The binder covers a largely nonpolar surface of a LuxR family transcriptional regulator from Acinetobacter baumannii. This surface runs along the first helix of the target sequence and across neighbouring helices, loops and strands, with charged and polar side chains scattered among the hydrophobic ones.

Target sequence: MLIRSNYMKVFNELDEIYTSKSFEHLSLLTFLNKNVYESPMIYWNINTKNEISYDCSLGIDDNFIELYHLYYKDLDNLHPKKIGNYFLNHSNIVCELDYMNKSDYEKSTFYNEFLKKQDAYNIIQLHLTHKNKAFGIINFLKNKNKNNDYLSLRANSNM

The starting design is a three-helix minibinder of 63 residues: DEEDNLTPDEDHRRRRRDPLYKRLAVLAVVIGLRAAARRTGGSEEDNAEADRVKERGLDILAQ

Backbone model:
């Protein structure tokens, strides 16, 4: 399969990115966008108190991050302060539909007022963890098209 | 097109087996181990664990 032929290349390139003297998270996002999943992306730093801080993004409108901090942070159903250390008991991957049914989500202020401005339907949230501690989060902003999917929680963090 | 004869539940389960989500799950673990190795200055133990997880991830994704 075509996806299989890329896996060795993907992992070898990740090794090179993380050993580079010039490592930046934008290099990681650019790589993921090209080789794994093409979407707008945000990298957040996160600490053990589940506080997040913006690092970088790709394909995100100039004021989207500012609007998030000013108006929409408290409405974010995937905010680490709300979901806690979800990855300890479930998966490193979570989306809004793992926490709410589709009808309730589509009526939410967060979706209708905020995500739609980025032409996004939902977020795939990757928790980057080591020894049961999260240190980073990557948000993929999935647009609304014929691939608007429900996402399940079942990827195991102990892979 | 007519439906693929999948109910919404069946279609949802098919998407969860989609190589994208499986790929993202494996990448999250591999990225975590490589980032941790960088923070510790590339310790031999952390890099060895990352190598083992990479090999397991490739086996999973190649199926």
């Amino acid at each position: 399969m075509l996806i299989r032929s890329n896996y060795m290349k993907v992992f070898n390139e990740l090794d090179e990115i993380y050993t580079s003297k010039s490592f930046e998270h934008l290099s990681l996002l650019t790589f993921l966008n090209k080789n794994v999943y093409e979407s707008p992306m945000i990298y957040w730093n996160i600490n053990t108190k589940n506080e997040i801080s913006y690092d970088c993004s790709l394909g995100i409108d100039d004021n989207f991050i500012e609007l998030y901090h000013l108006y929409y942070k408290d409405l974010d159903n995937l905010h680490p302060k709300k979901i806690g250390n979800y990855f300890l008991n479930h998966s490193n991957i979570v989306c809004e539909l793992d926490y709410m049914n589709k009808s309730d989500y589509e009526k939410s202020t967060f979706y209708n007022e905020f995500l739609k401005k980025q032409d996004a339907y939902n977020i795939i949230q990757l928790h980057l963890t080591h020894k049961n501690k999260a240190f980073g989060i990557i948000n993929f902003l999935k647009n609304k098209n014929k691939n608007n999917d429900y996402l399940s929680l079942r990827a195991n963090s102990n892979m | 097109d007519e439906e693929d004869n999948l109910t919404p539940d069946e279609d949802h389960r098919r998407r969860r087996r989609d190589p994208l989500y499986k790929r993202l799950a494996v990448l999250a673990v591999v990225i975590g181990l490589r980032a941790a190795a960088r923070r510790t200055g590339g310790s031999e133990e952390d890099n060895a664990e990352a190598d083992r997880v990479k090999e397991r991830g490739l086996d999973i994704l190649a199926q």

All structures and outcomes described here are computed, and none has been checked by experiment. Each mutant is made from, and compared with, the working design, meaning the best variant up to that point.

The mutant V26F/L27V/G32Y is predicted to weaken binding. It adds two aromatic rings to the binder's second helix and shortens a leucine there. Neither it nor the starting design can be placed reliably on the target, so contacts cannot explain the difference.

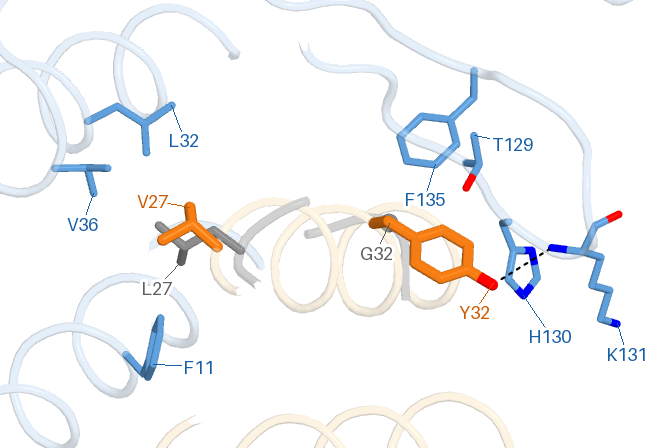
L27V and G32Y are shown near target F11, V36, H130 and F135, with old side chains in gray, new ones in orange and target residues in blue. These views use one predicted model apiece and draw its polar contacts as dashes; the text counts only contacts that most of the models share.

K54Y is inferior by the score. An aromatic ring replaces a flexible, positively charged side chain in the third helix, but the binder's position is uncertain before and after, and no lost interaction can be identified.

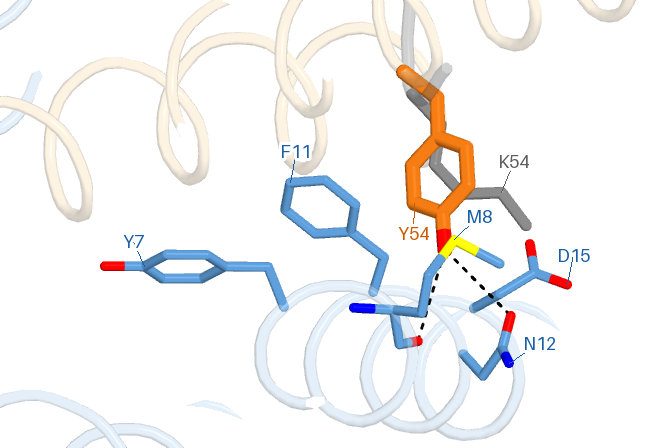
K54Y is shown with target Y7, M8, F11, N12 and D15.

With R16Q/R38Y/R39F, predicted binding is reduced. The binder gives up one arginine in its first helix and two in its second. Its placement remains too doubtful to show which loss matters.

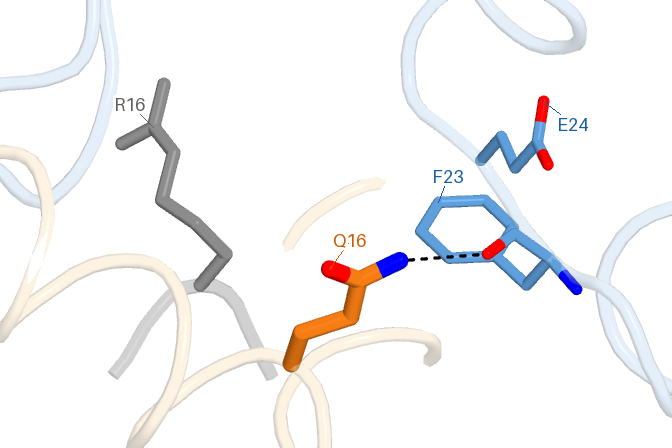
R16Q appears beside target F23 and E24, with the old binder laid onto the new pose.

H12K/R38I/R39Q is predicted to weaken binding. Lysine enters the first helix, and the same two arginines of the second helix give way to uncharged residues. Again there is no dependable model of the complex to interpret, and the starting design stays in place.

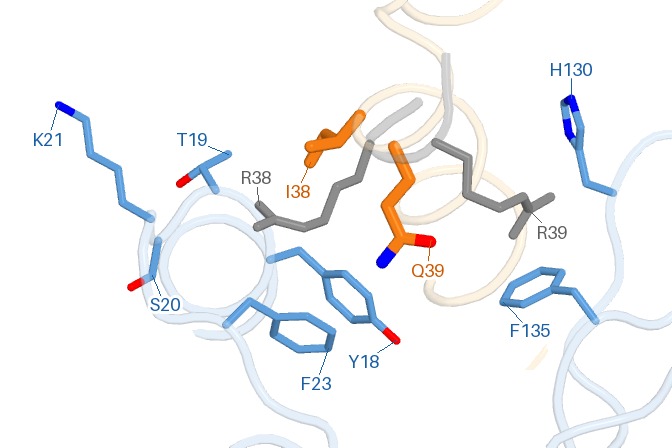
R38I and R39Q are drawn with target Y18, S20, F23, H130 and F135.

D46L greatly improves predicted binding and becomes the working design. The binder now adopts a well-defined position, although the new leucine, early in the third helix, only grazes target H130. So slight a contact hardly explains the gain. The effect may lie within the binder: leucine favors a helix more than aspartate does, and the exchange removes a negative charge next to binder E44 and E45.

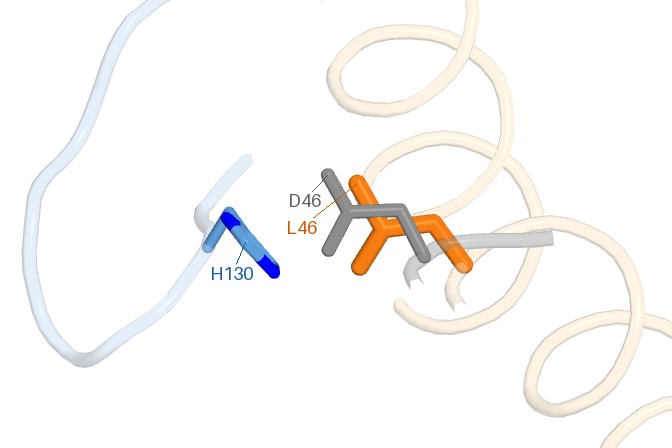
D46L is shown beside target H130.

A36L is far inferior by the score. In the second helix, the alanine rests against target H130, while leucine keeps that contact and also reaches target F135. Binder I31 and A35 gain contacts with target L28 and Y18, respectively. These additions do not account for the decline, though a larger side chain may disturb the close approach that alanine allows.

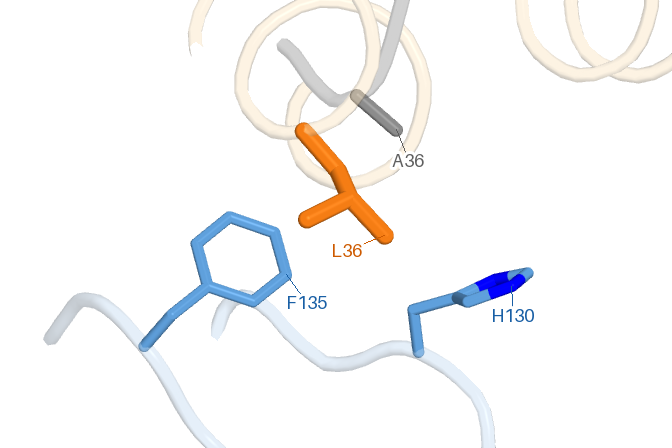
A36L is shown with target H130 and F135.

L24I reduces predicted binding. From the second helix, leucine reaches a hydrophobic cluster of target V36, I93, L126 and F140, of which isoleucine retains only V36 and I93. The binder shifts, gaining contacts with target L14, L28 and Y18 and losing one with C95. Since the two side chains are isomers, shape is the likely cause: isoleucine branches closer to the backbone and seems less able to reach the target's strands.

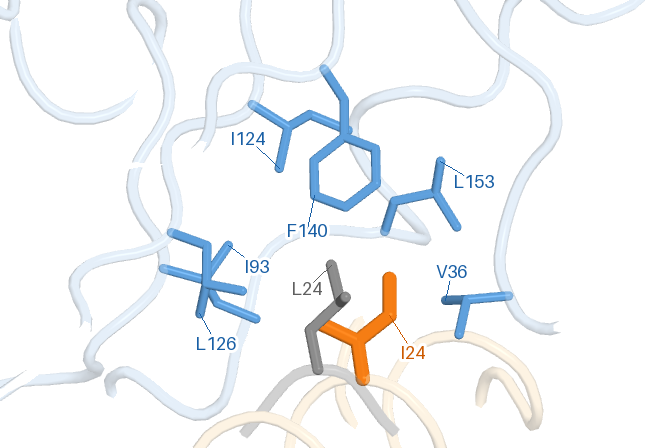
L24I is drawn among target V36, I93, L126 and F140.

L27K is predicted to weaken binding sharply. The leucine, in the second helix, lies against target F11 and V36; with lysine there, the complex can no longer be modelled with confidence. Burying a charge between these nonpolar side chains is probably too costly.

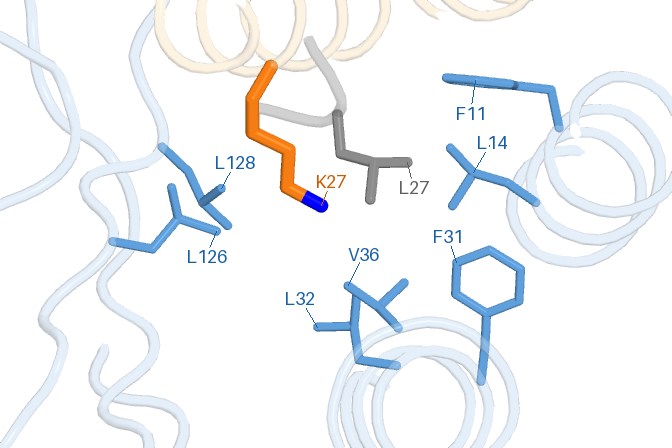
L27K is shown near target F11, F31 and V36, with the mutant laid onto the earlier design's pose.

For R38Y, predicted binding is greatly reduced. This arginine, late in the second helix, hydrogen-bonds to the backbone of target Y18 and S20 and leans on F23. Tyrosine preserves only the contact with F23. The binder moves, picking up contacts with target L28 and Y18 while its K54 loses a hydrogen bond to target N12. A ring apparently cannot stand in for the several hydrogen-bond donors at the tip of arginine.

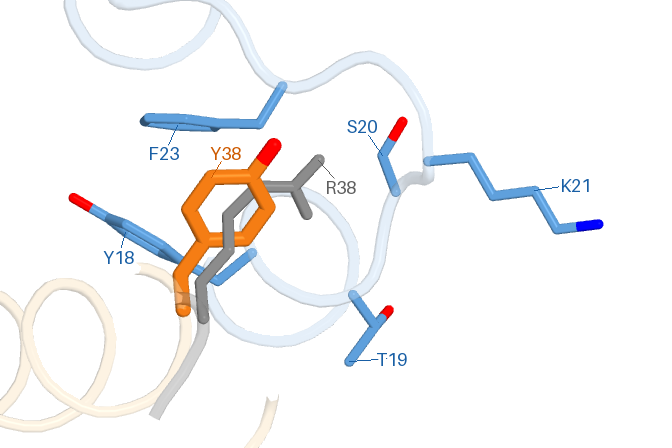
R38Y is shown with target Y18, S20 and F23.

The mutant L24F/A28E/L33F is far inferior by the score. All three sites lie in the second helix, where L24 fills the hydrophobic cluster, A28 sits against target N92 and L126, and L33 just brushes target H130. The mutant has no reliable placement. Crowding at position 24 or a buried charge at position 28 could be responsible, but neither mutation is tested alone.

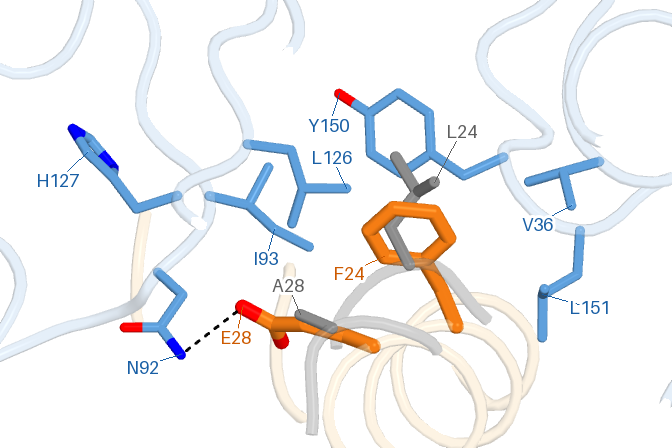
L24F and A28E are drawn with target V36, N92, I93 and L126.

A36Y is predicted to weaken binding. Tyrosine contacts target H130 as alanine does. Binder R23 gains a salt bridge to target D149, and contacts with target L28 and Y18 appear, but binder L24 parts from target V36. Both leucine and tyrosine thus fare worse than alanine, suggesting that a small residue suits position 36. Size is not the whole explanation, however, since the larger tyrosine costs less.

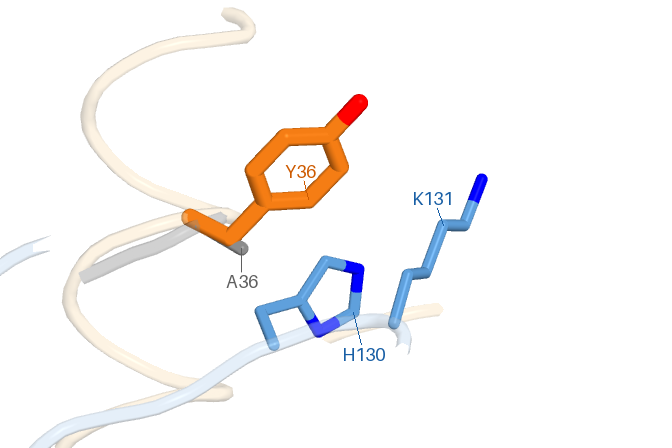
A36Y appears next to target H130 and K131.

With Y21D/R34L/A62E, predicted binding is essentially unchanged, and the mutations are not kept. In the second helix, position 21 holds on to target I93 but loses L151, while position 34 stays on target Y18 and trades a salt bridge with D15 for nonpolar contact with L14. At the end of the third helix, E62 adds a salt bridge to target R4. The binder also shifts, exchanging several other contacts. Gains and losses may cancel, so no single mutation can be called neutral.

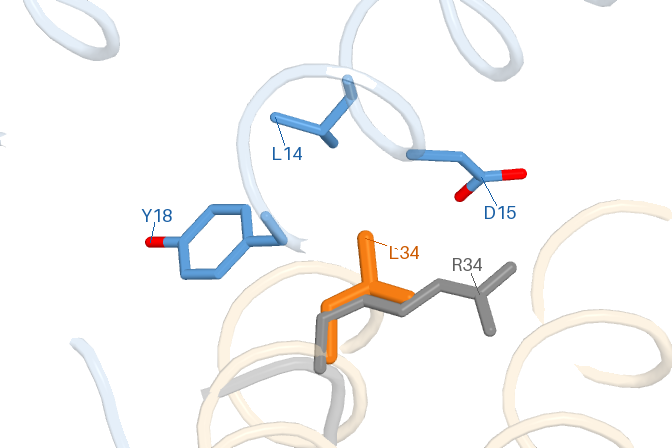
R34L is shown with target L14, D15 and Y18.

L6M/R39K/L61I greatly reduces predicted binding. Position 6, in a loop, has no lasting contact with the target in either form. Position 39, in the second helix, goes from skimming target H130 and F135 to resting on F135. In the third helix, L61 touches both target Y7 and F11, whereas isoleucine reaches only Y7. The binder shifts, and although its R16 gains polar bonds, its L24 leaves target V36 and its K54 leaves target N12. The lost contact with F11 is a plausible contributor.

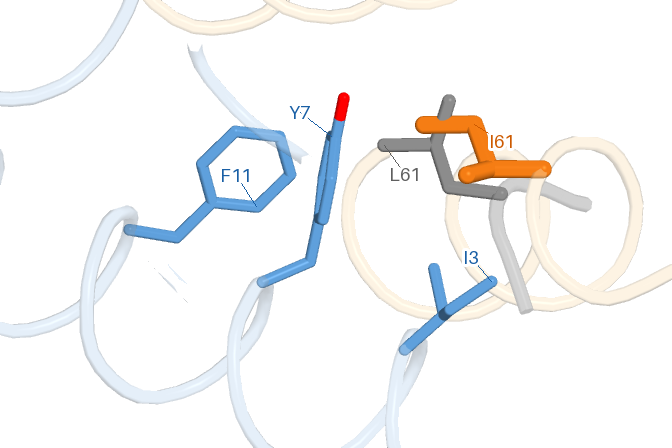
L61I is drawn with target I3, Y7 and F11.

L61A is far inferior by the score. Alanine, like isoleucine, keeps target Y7 and loses F11. The binder again shifts, with losses that include the contact of L24 with target V36 and the hydrogen bond of K54 to target N12. This single mutation shows that position 61 matters in its own right, probably because leucine has the reach to span both aromatic rings.

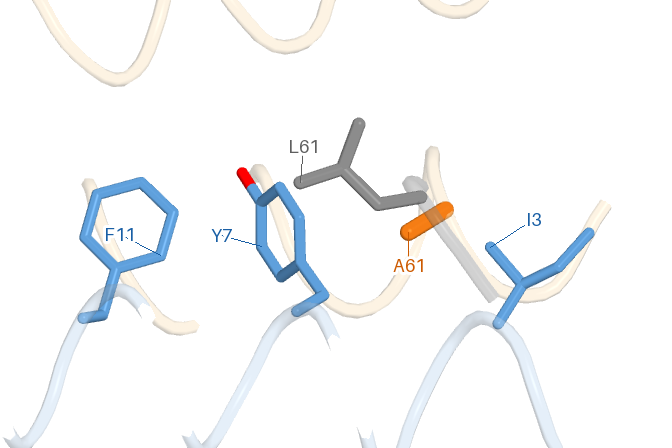
L61A is shown with target I3, Y7 and F11.

L58E is predicted to weaken binding severely. From the third helix, the leucine nestles among target R4, Y7, M8 and F11, while glutamate contacts only Y7 and M8. Binder E55 and D59 both lose salt bridges to target R4, and binder L24 loses target V36. Despite the nearby arginine, this site seems to call for a hydrophobic side chain.

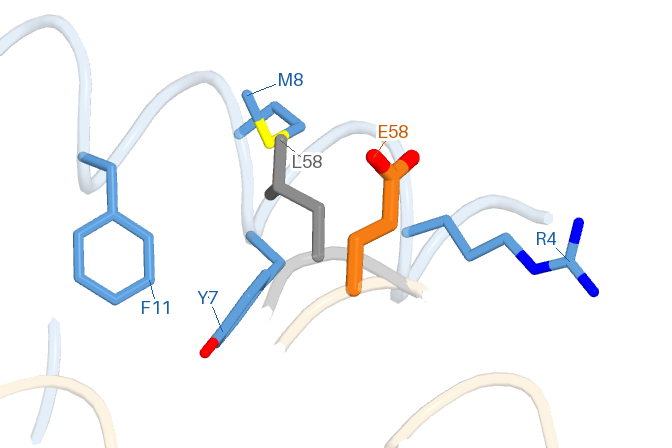
L58E is shown among target R4, Y7, M8 and F11.

With L58Q, predicted binding is greatly reduced. Glutamine likewise retains only target Y7 and M8. Binder E55 loses its salt bridge to target R4, and binder L61 separates from target F11. Because a neutral amide is also so costly, the problem is more likely polarity or shape than negative charge alone.

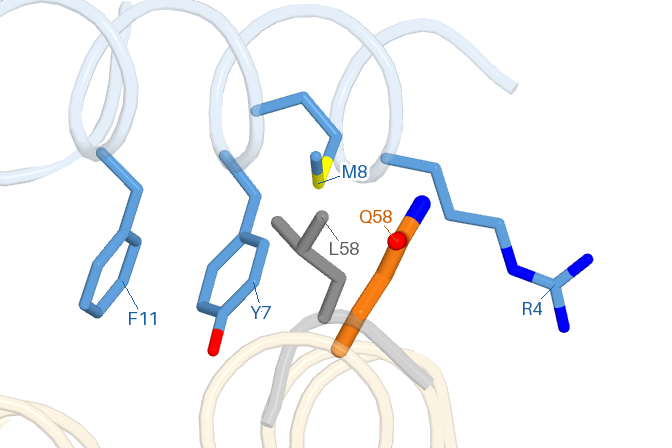
L58Q is drawn with target R4, Y7, M8 and F11.

H12R is about level with the working design by the score and is not carried forward. In the first helix, histidine lies against target D98 and hydrogen-bonds to it; arginine forms a salt bridge with the same residue. Binder D18 and L20 also pick up contacts with target N148. One polar partner for the aspartate appears to serve about as well as the other.

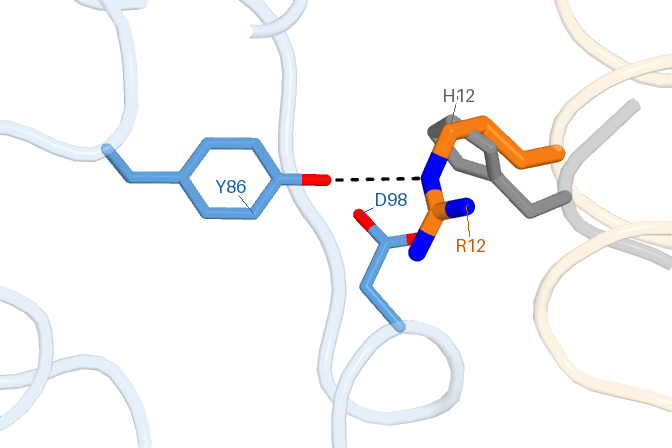
H12R is shown with target Y86 and D98.

D18E/V26I/L58I is predicted to strengthen binding, and all three mutations join D46L in the working design. In the loop before the second helix, position 18 gives up contact with target L151 and brings its negative charge near target D149, which looks unfavorable. Binder R15 also loses target C95. Binder I26 stays on target F11, and I58 preserves the contacts with target R4, Y7, M8 and F11. A better nonpolar fit around F11 is possible, but the contacts do not explain the gain or single out one mutation.

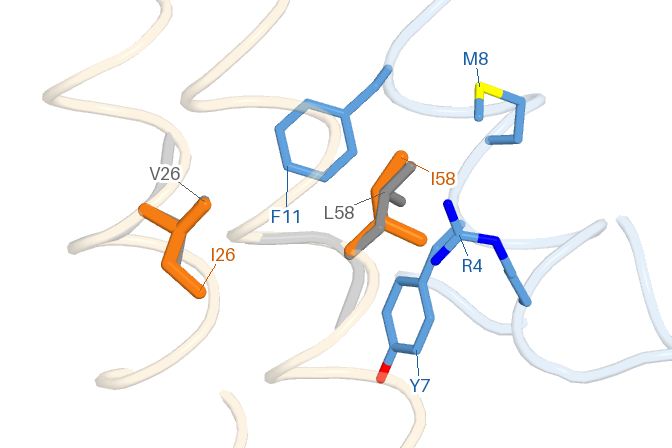
L58I and V26I are shown with target R4, Y7, M8 and F11.

L20E/L24Q/A25W is far inferior by the score. Near the start of the second helix, position 20 leaves target V36 and Y37 for Y150. Position 24 keeps target I93 but abandons V36, L126 and F140, instead touching Y150 and L151 and hydrogen-bonding to the latter's backbone. Position 25 makes only glancing contact either way. Binder Y21, I26 and L27 lose target I93, F11 and F31, respectively. Despite some new contacts elsewhere, the polar replacements seem to draw this segment off its hydrophobic seat, though the bulky tryptophan may also contribute.

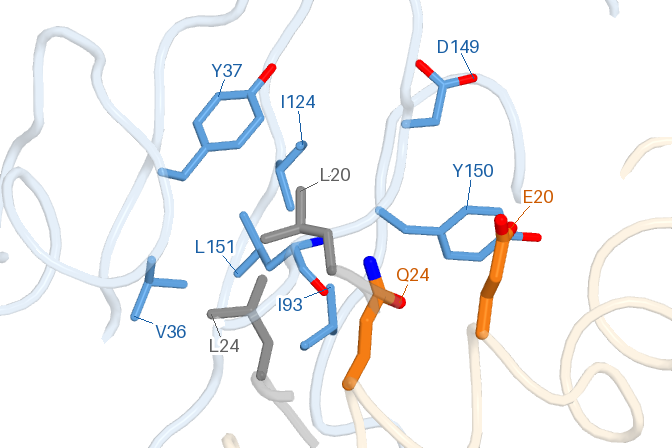
L24Q and L20E are drawn with target V36, Y37, I93, Y150 and L151.

The best design overall is D18E/V26I/D46L/L58I, which is far superior to the start by the score and has a confidently modelled interface. Its sequence is: DEEDNLTPDEDHRRRRREPLYKRLAILAVVIGLRAAARRTGGSEELNAEADRVKERGIDILAQ

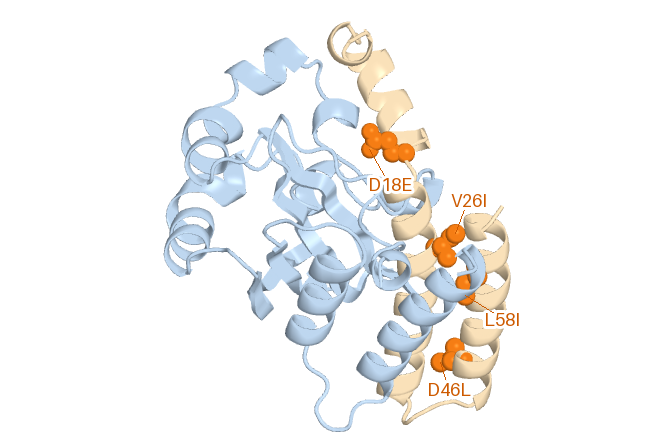
The whole final complex is shown with the target in pale blue, the binder in pale orange and the side chains that differ from the start as orange spheres.

Against this target, the predictions favor an aliphatic face built from the binder's second and third helices. Binder position 24 does best as leucine, reaching target V36, I93, L126 and F140, with binder L20 alongside on target V36 and Y37. Target F11 is surrounded by binder I26, L27, V30, I58 and L61. Position 58 accommodates leucine or isoleucine, whereas position 61 reaches F11 only as leucine among the residues tried. Alanine is preferred at position 36, against target H130, and leucine is strongly preferred to aspartate at position 46, possibly for the sake of the binder's own fold.

Around this core, the predictions favor arginine at binder position 38, bonded to the backbone of target Y18 and S20, and either histidine or arginine at position 12, facing target D98. The final model also pairs binder R16 with target D98, binder R34 and K54 with target D15, and binder D59 with target R4, although the separate worth of these salt bridges is less clear. The changes to avoid are charged or polar residues in the hydrophobic face, especially at positions 27 and 58, reduced reach at 24 and 61, added bulk at 36, and loss of the backbone hydrogen bonds from 38. Extra contacts elsewhere often accompany such changes without restoring predicted binding.